Designing a nanobody against a Sphingomonas hemerythrin-like protein

The target, a hemerythrin-like domain-containing protein from Sphingomonas: MDVASQGYAADREDRASWSRLIDDHDRIAERCVDLVALLQRRHRNCAAASRKLVDLAVLVADHLGVEDDIVDLSALATEADYAPETVERMAAELAALRRDWRVYIGRWLPTIEPADWTEFRAESEAMLERLSHQVKRESALLYDDALQTGVIATGPVELH

The starting nanobody: QVQLVESGGGLVQAGGTLKLSCAASGSISDFARMAWYRQAPGKQRELVASITSTGTTFYADSVKGRFTISKDNAENTLYLRMNSLKPEDTAVYYCKANKARGYFSDRYWGQGTQVTVSS

Predicted structure:
């Protein structure tokens, strides 16, 4: 099977879509870092934390809508030569993260109350680390596929 | 609209036990979080314990090891078992629920139940 030829032909039609997904992942990861940093400050700024979480929730929701329409992450992992049981574990981890994220958002938005700060910080540090790790994993898969199929040319930055 | 009604408060001697209940007017299986708070006279309301839809719990340091939060989805009821009660636990205890709705939650409070711990 000539996978390289099929991938090359498709990548010219999808370059804008891949760029959007990478940009989304970078923005999501940056927002996770910013919120974790805010939560670790001595001053407990509930209003700022609430605003950052709302912004992150909207960004994640918009991203998932686009990503679900464009890419099959399990297929990308398979083509990157991950073992079938690893691909299944990655898919299960993503499904769990999506469920846990929805519950987490519904628990804390729209407003973080001062009485809840210690609980919120503890859960958020764990959740935001999971989210950041996932989007970095997804970007690695997308860059690997894009370089293999020619969706992007070799850039000035080595990826992975 | 969700209604929450607390019961089980009362007067108890130090070292005693009480079990608070919070009955919800609808299914609690969909709530992202339920929690107990308390407010003593002249103090700010503080979180006592919470439980998520998946069963993960959180406790304030002042009650760890003495209080246990639980829920019964079939009876739509949240519980707080309070052991080794101290006079410092005297407060009005409130039930709260966070029901997810899109990107935010609707928040519902009960009216409170008085717990008084005598020395």
């Amino acid at each position: 099977m000539d996978v390289a030829s099929q991938g090359y032909a498709a990548d010219r039609e999808d370059r804008a879509s891949w760029s959007r997904l990478i940009d989304d992942h970078d923005r999501i990861a940056e927002r996770c870092v910013d919120l974790v940093a805010l939560l670790q400050r001595r001053h407990r700024n509930c209003a700022a934390a609430s605003r950052k979480l709302v912004d992150l929730a909207v960004l994640v929701a918009d991203h998932l809508g686009v990503e679900d329409d464009i890419v099959d992450l399990s297929a990308l992992a398979t083509e990157a030569d991950y073992a079938p049981e690893t691909v299944e574990r990655m898919a299960a981890e993503l499904a769990a993260l999506r469920r846990d994220w929805r519950v987490y958002i519904g628990r804390w938005l729209p407003t973080i109350e001062p009485a809840d700060w210690t609980e919120f910080r503890a859960e958020s540090e764990a959740m935001l680390e999971r989210l950041s790790h996932q989007v970095k994993r997804e970007s690695a898969l997308l860059y690997d596929d894009a370089l293999q199929t020619g969706v992007i040319a070799t850039g000035p930055v080595e990826l992975h | 609209q969700v209604q929450l009604v607390e019961s089980g408060g009362g007067l108890v001697q130090a070292g005693g036990t009480l079990k608070l209940s919070c009955a919800a007017s609808g299914s609690i299986s969909d709530f992202a979080r339920m929690a107990w708070y308390r407010q003593a006279p002249g103090k700010q309301r503080e979180l006592v314990a919470s439980i998520t839809s998946t069963g993960t719990t959180f406790y304030a340091d002042s009650v760890k090891g003495r209080f246990t939060i639980s829920k019964d989805n079939a009876e739509n009821t949240l519980y707080l078992r309070m052991n080794s009660l101290k006079p410092e636990d005297t407060a009005v205890y409130y039930c709260k629920a966070n029901k997810a709705r899109g990107y935010f939650s609707d928040r519902y409070w009960g009216q409170g139940t008085q717990v008084t711990v005598s020395s």

The site centres on the target's helical residues Gly106 to Trp108, the loop that follows, and a helix bearing Asp116 and Glu119. Numbering runs sequentially along each chain, not by an antibody scheme. All structures and binding outcomes here are computed, not measured. Each round alters the incumbent, the best design so far.

Q: Binder Ser105, in CDR3, hydrogen-bonds to the backbone of target Gly106 and Leu109. Is the binder predicted to bind better with Ser105→Asp?

A: No, worse, and no reliable pose emerges. Aspartate cannot donate a hydrogen bond as serine does, which may matter beside backbone carbonyls.

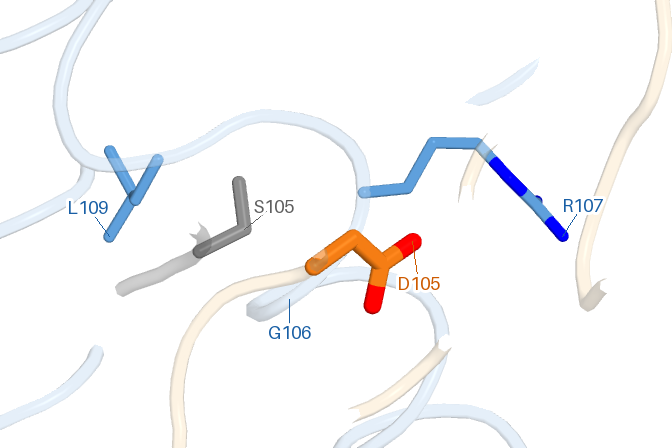
Ser105→Asp near target Gly106, Arg107 and Leu109, with the old side chain gray, the new one orange and target residues blue. The close-ups each come from a single predicted structure, whose polar contacts are dashed; the discussion ignores those that don't recur across predictions.

Q: Binder Phe58, in CDR2, rests on target Thr118 and Glu119. How would you describe the predicted impact of Phe58→His?

A: Negative, most likely. The docking becomes uncertain, perhaps because a smaller, more polar ring covers this patch less well.

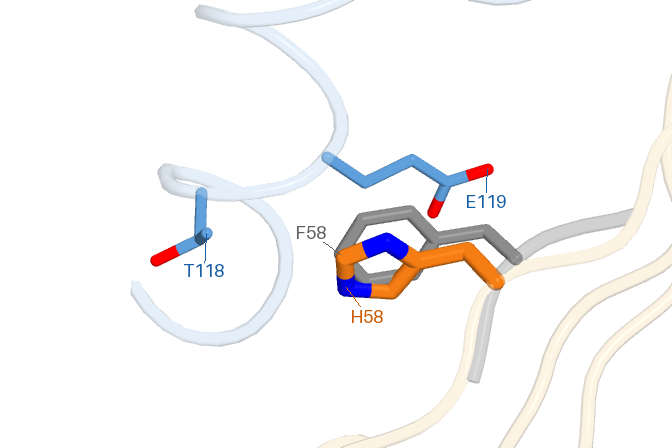
Phe58→His beside target Thr118 and Glu119.

Q: Binder Tyr103, in CDR3, leans on target Ala61. What is the expected affinity change for Tyr103→Asp?

A: A decrease, with no dependable placement. A short, charged side chain probably suits this nonpolar spot poorly.

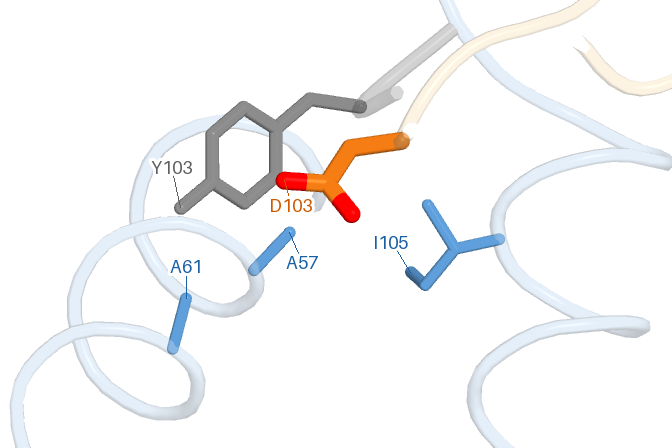
Tyr103→Asp near target Ala57, Ala61 and Ile105.

Q: In the binder's CDR3, Asn98 hydrogen-bonds to the backbone of target Arg107. The binder's own Arg107 bonds to the backbone of target Trp108, Leu109 and Thr111 and forms a salt bridge with Glu113. Is the modelled effect of Asn98→Lys with Arg107→Lys positive, negative or null?

A: Negative, and the pose is unresolved. Lys98 may repel the target's arginine, and Lys107 offers fewer hydrogen-bond donors, but the two changes cannot be separated.

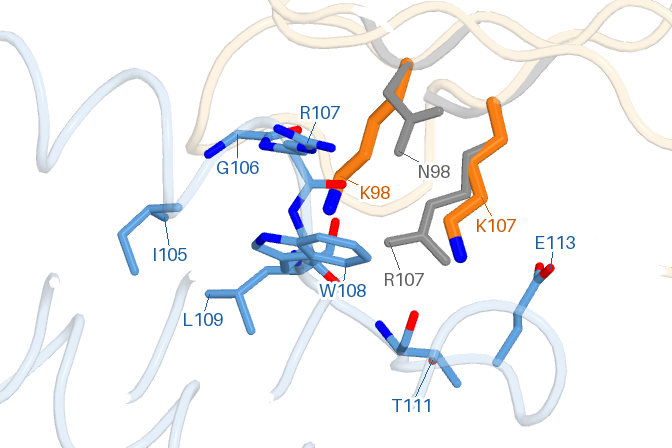
Asn98→Lys and Arg107→Lys, overlaid on the earlier pose, near target Ile105 to Leu109, Thr111 and Glu113.

Q: Binder Lys96, at the base of CDR3, only grazes target Glu113 and Asp116. Is Lys96→Asn predicted to be affinity-enhancing, affinity-reducing or affinity-neutral?

A: Affinity-reducing, with no trustworthy pose. Such faint contacts explain little, though positive charge near two acids may help at a distance.

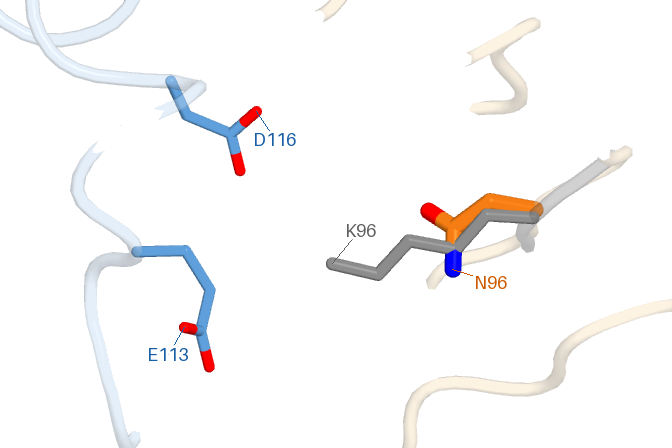
Lys96→Asn near target Glu113 and Asp116.

Q: Binder Asn98 has its hydrogen bond to the backbone of target Arg107. Is complex formation predicted to be favoured or disfavoured by Asn98→Thr?

A: Strongly favoured, and this variant becomes the incumbent. Thr98 packs against that arginine instead. Binder Tyr103 loses its contact with target Ala61, and binder Ser105 keeps only its side-chain bond to target Leu109. The compact, branched threonine may seat CDR3 better, though the contacts alone do not explain so large a gain.

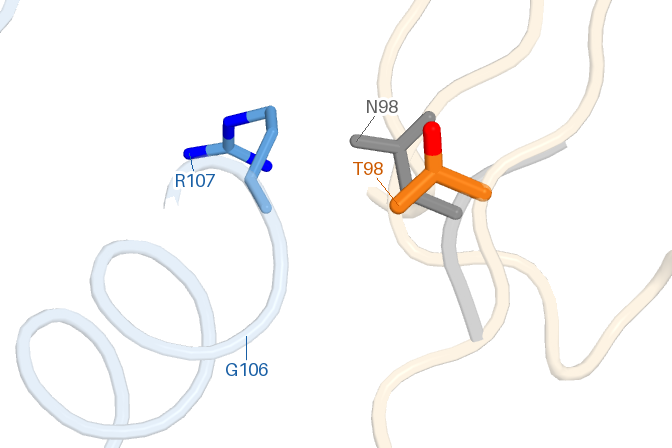
Asn98→Thr beside target Gly106 and Arg107.

Q: In the binder's CDR3, Ala100 sits against target Gly106, while Arg107 holds the target's loop backbone and Glu113. Is binding predicted to improve with Ala100→Leu plus Arg107→Gln?

A: No, it is far worse, and no convincing complex forms. Leucine may crowd the helix, and glutamine lacks arginine's charge and reach. Either could be responsible.

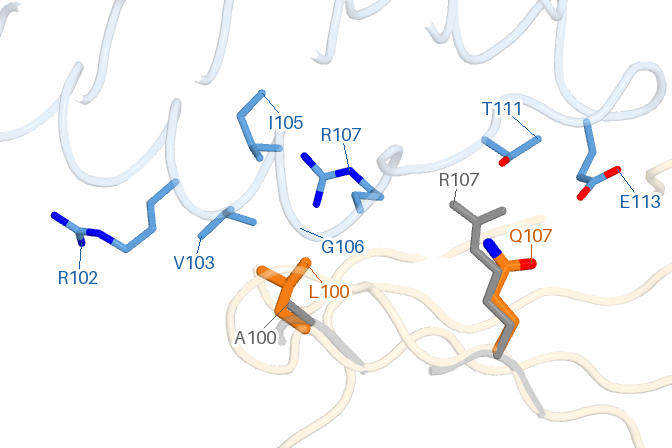
Ala100→Leu and Arg107→Gln, overlaid on the earlier pose, near target Val103, Gly106, Arg107, Thr111 and Glu113.

Q: Binder Ala32, in CDR1, touches target Arg107 and hydrogen-bonds to it through its own backbone. How would you describe the predicted impact of Ala32→Asn?

A: Strongly negative, most likely, with the pose left in doubt. A polar amide may be a poor match for this spot.

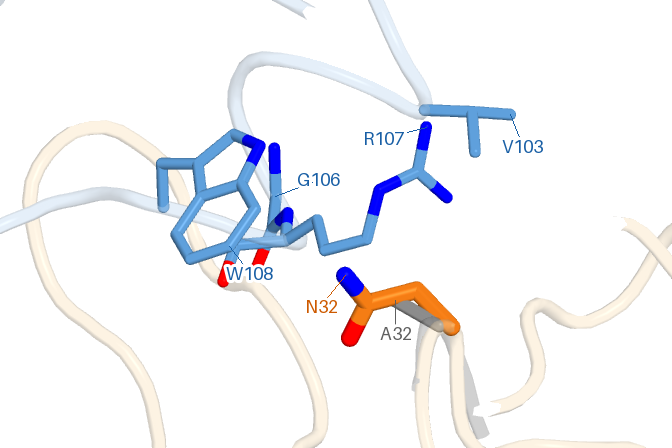
Ala32→Asn, overlaid on the earlier pose, near target Val103 and Gly106 to Trp108.

Q: With Thr98 in place, binder Ser105 bonds to the backbone of target Leu109. What affinity change is expected from Ser105→Asp here?

A: A large decrease, again without a reliable pose. The remaining hydroxyl bond may matter, or the charge may be unwelcome.

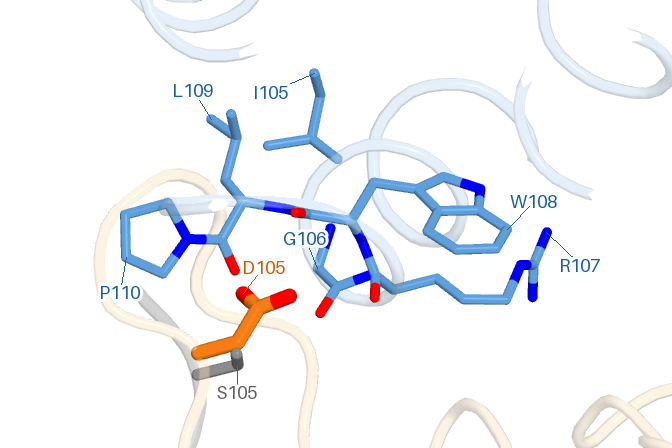
Ser105→Asp, overlaid on the earlier pose, near target Ile105 to Pro110.

Q: Binder Thr52, in CDR2, contacts target Arg107, and binder Phe104, in CDR3, lies on target Pro110. Is the modelled effect of Thr52→Tyr with Phe104→Ala positive, negative or null?

A: Positive, and both changes enter the incumbent. Tyr52 packs against target Arg107, Glu119 and Glu123 and hydrogen-bonds to both glutamates. Ala104 merely brushes target Gly106, Leu109 and Pro110. Tyrosine's reach is a plausible reason, but this round cannot divide the credit.

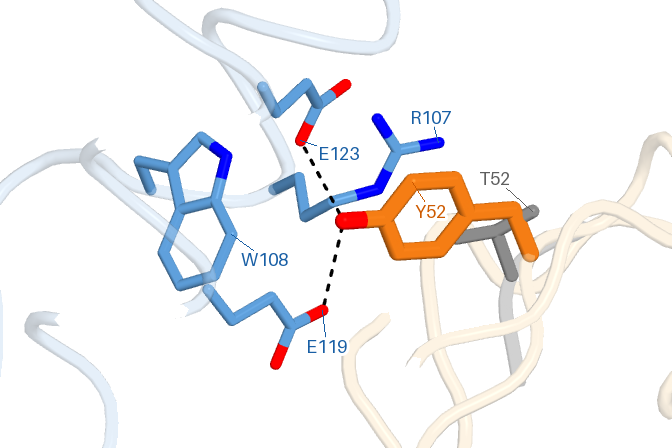
Thr52→Tyr among target Arg107, Trp108, Glu119 and Glu123.

Q: Now next to Ala104, binder Ser105 still bonds to the backbone of target Leu109. How would you categorise the predicted effect of Ser105→Asp on affinity?

A: Strongly affinity-reducing. Asp105 gives up Leu109, lying against target Gly106 and bonding to the backbone there and at target Arg107. Binder Ala32, Arg33 and Tyr52 lose packing on target Arg107, Trp108 and Glu119 respectively, and Arg33 comes close to the like charge of target Arg107. Aspartate seems to unsettle the wider interface.

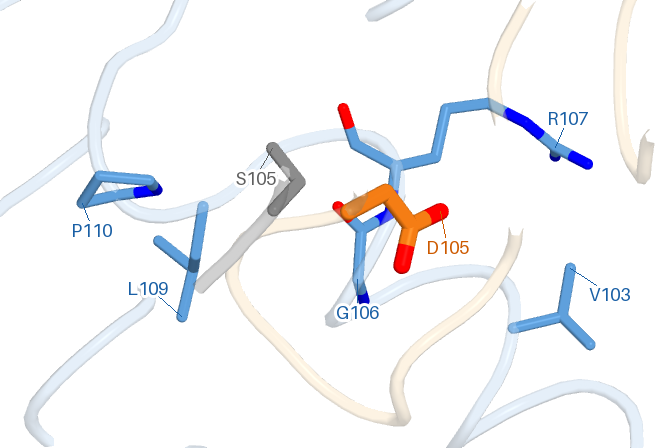
Ser105→Asp near target Gly106, Arg107, Leu109 and Pro110.

Q: Binder Thr98 packs against target Arg107, and binder Ser105 bonds to target Leu109. Is complex formation predicted to be favoured or disfavoured by Thr98→Asn with Ser105→Asp?

A: Strongly disfavoured. Asn98 scarcely reaches the arginine, Asp105 again settles on target Gly106, and the same packing losses and charge repulsion appear. Restoring asparagine does not rescue Asp105, which alone causes a large predicted drop.

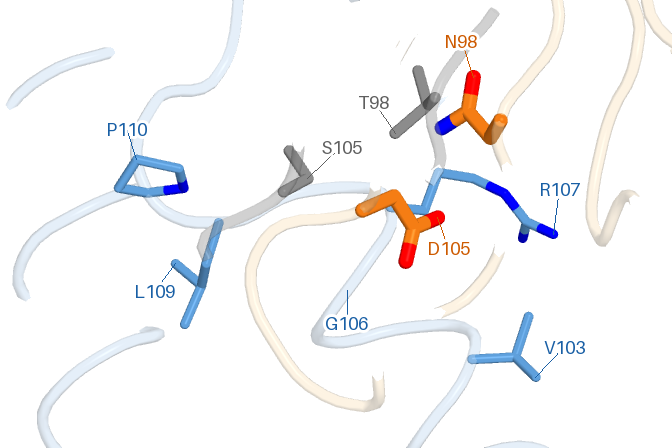
Thr98→Asn and Ser105→Asp near target Gly106, Arg107, Leu109 and Pro110.

Q: Binder Tyr52 lies against target Arg107 and both packs with and hydrogen-bonds to Glu119 and Glu123. Is the binder predicted to bind better with Tyr52→Phe?

A: No, worse. The ring keeps its packing partners, but both hydrogen bonds vanish. Since only the hydroxyl is removed, those bonds probably contribute.

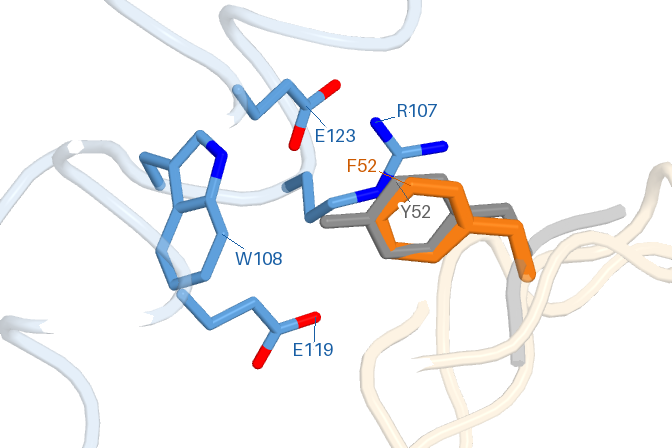
Tyr52→Phe among target Arg107, Trp108, Glu119 and Glu123.

Q: Binder Ala32 has its packing and backbone bond with target Arg107. How would you describe the predicted impact of Ala32→Val?

A: Positive, most likely, and Val32 joins the incumbent. It keeps both contacts and also reaches target Val103. The added hydrophobic surface probably fills space that alanine leaves open.

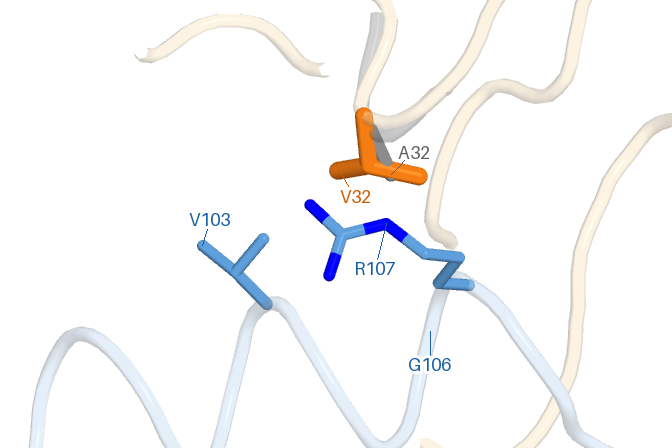
Ala32→Val beside target Val103, Gly106 and Arg107.

Q: Binder Val32 nestles against target Val103 and Arg107, with a backbone bond to the latter. What is the expected affinity change for Val32→Glu?

A: A large decrease, with no credible pose despite the nearby arginine. Together with the asparagine result, this suggests the position needs nonpolar packing more than a charge partner.

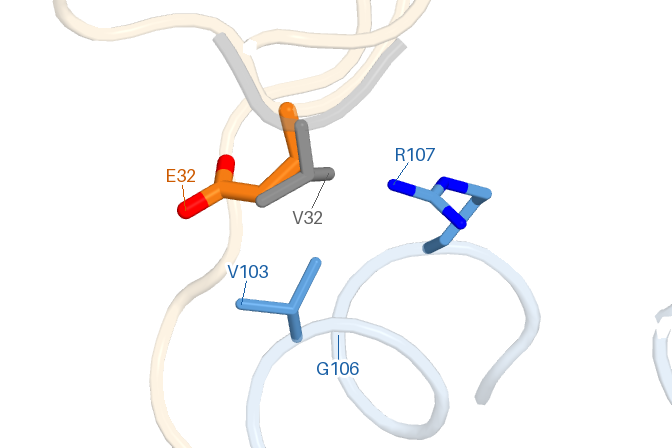
Val32→Glu beside target Val103, Gly106 and Arg107.

Q: Binder Phe58 still covers target Thr118 and Glu119. Is the modelled effect of Phe58→Glu positive, negative or null?

A: Strongly negative, and the placement is uncertain. The change removes the ring and probably sets one acid against another.

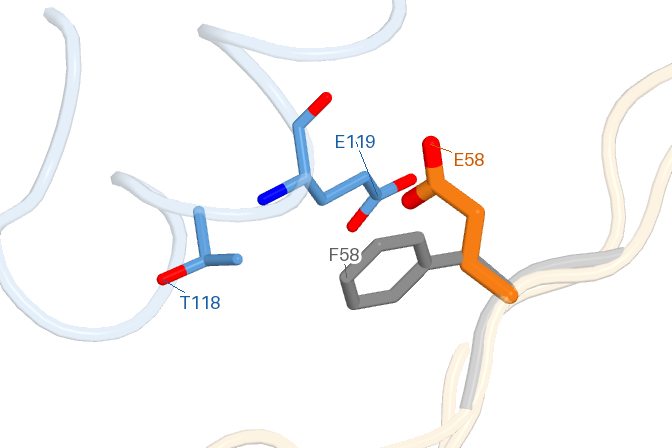
Phe58→Glu, overlaid on the earlier pose, beside target Thr118 and Glu119.

Q: In the incumbent, binder Tyr103 rests on target Ala57 and Ala61. Is Tyr103→Ile predicted to be affinity-enhancing, affinity-reducing or affinity-neutral?

A: About affinity-neutral, so Tyr103 stays. Isoleucine packs against target Ile105 instead, apparently trading one nonpolar contact for another.

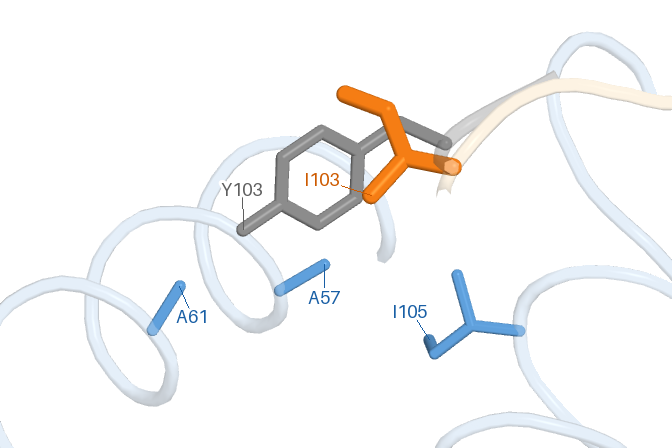
Tyr103→Ile near target Ala57, Ala61 and Ile105.

The best design overall carries Ala32→Val, Thr52→Tyr, Asn98→Thr and Phe104→Ala. It has a confidently modelled interface and is predicted to bind far better than the start.

Its sequence: QVQLVESGGGLVQAGGTLKLSCAASGSISDFVRMAWYRQAPGKQRELVASIYSTGTTFYADSVKGRFTISKDNAENTLYLRMNSLKPEDTAVYYCKATKARGYASDRYWGQGTQVTVSS

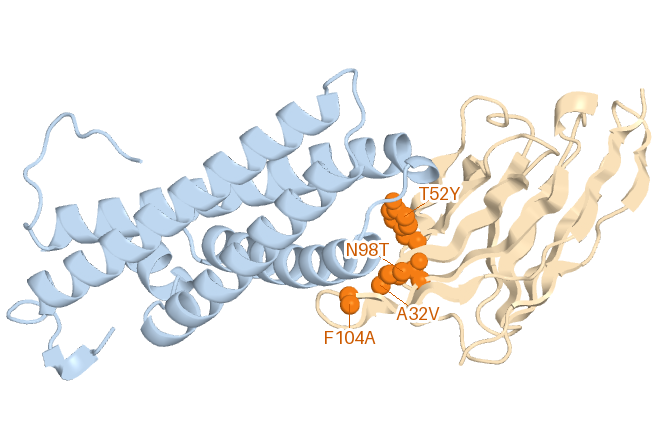
The final complex, with the target pale blue, the binder pale orange and side chains that differ from the start as orange spheres.

Q: What do the predictions favour against this target?

A: They favour surrounding target Arg107 with uncharged packing: valine at binder position 32, tyrosine at 52 and threonine at 98. Position 52 does best with a hydroxyl that reaches target Glu119 and Glu123. Binder position 58 prefers phenylalanine to histidine or glutamate, while 103 accepts tyrosine or isoleucine and 104 can be small.

The target's loop backbone is met by hydrogen-bond donors, binder Ser105 and Arg107, although that arginine is only ever changed alongside another residue. Binder Lys96 is worth keeping. Binder Arg33, Tyr37, Leu47 and Ser50 engage the acidic helix around target Asp116 and Glu119, but remain untested.

The predictions argue against polar replacements at binder positions 32 and 58, and against acids at 32, 58, 103 and 105. Aspartate at 105 lowers predicted binding in every background tried.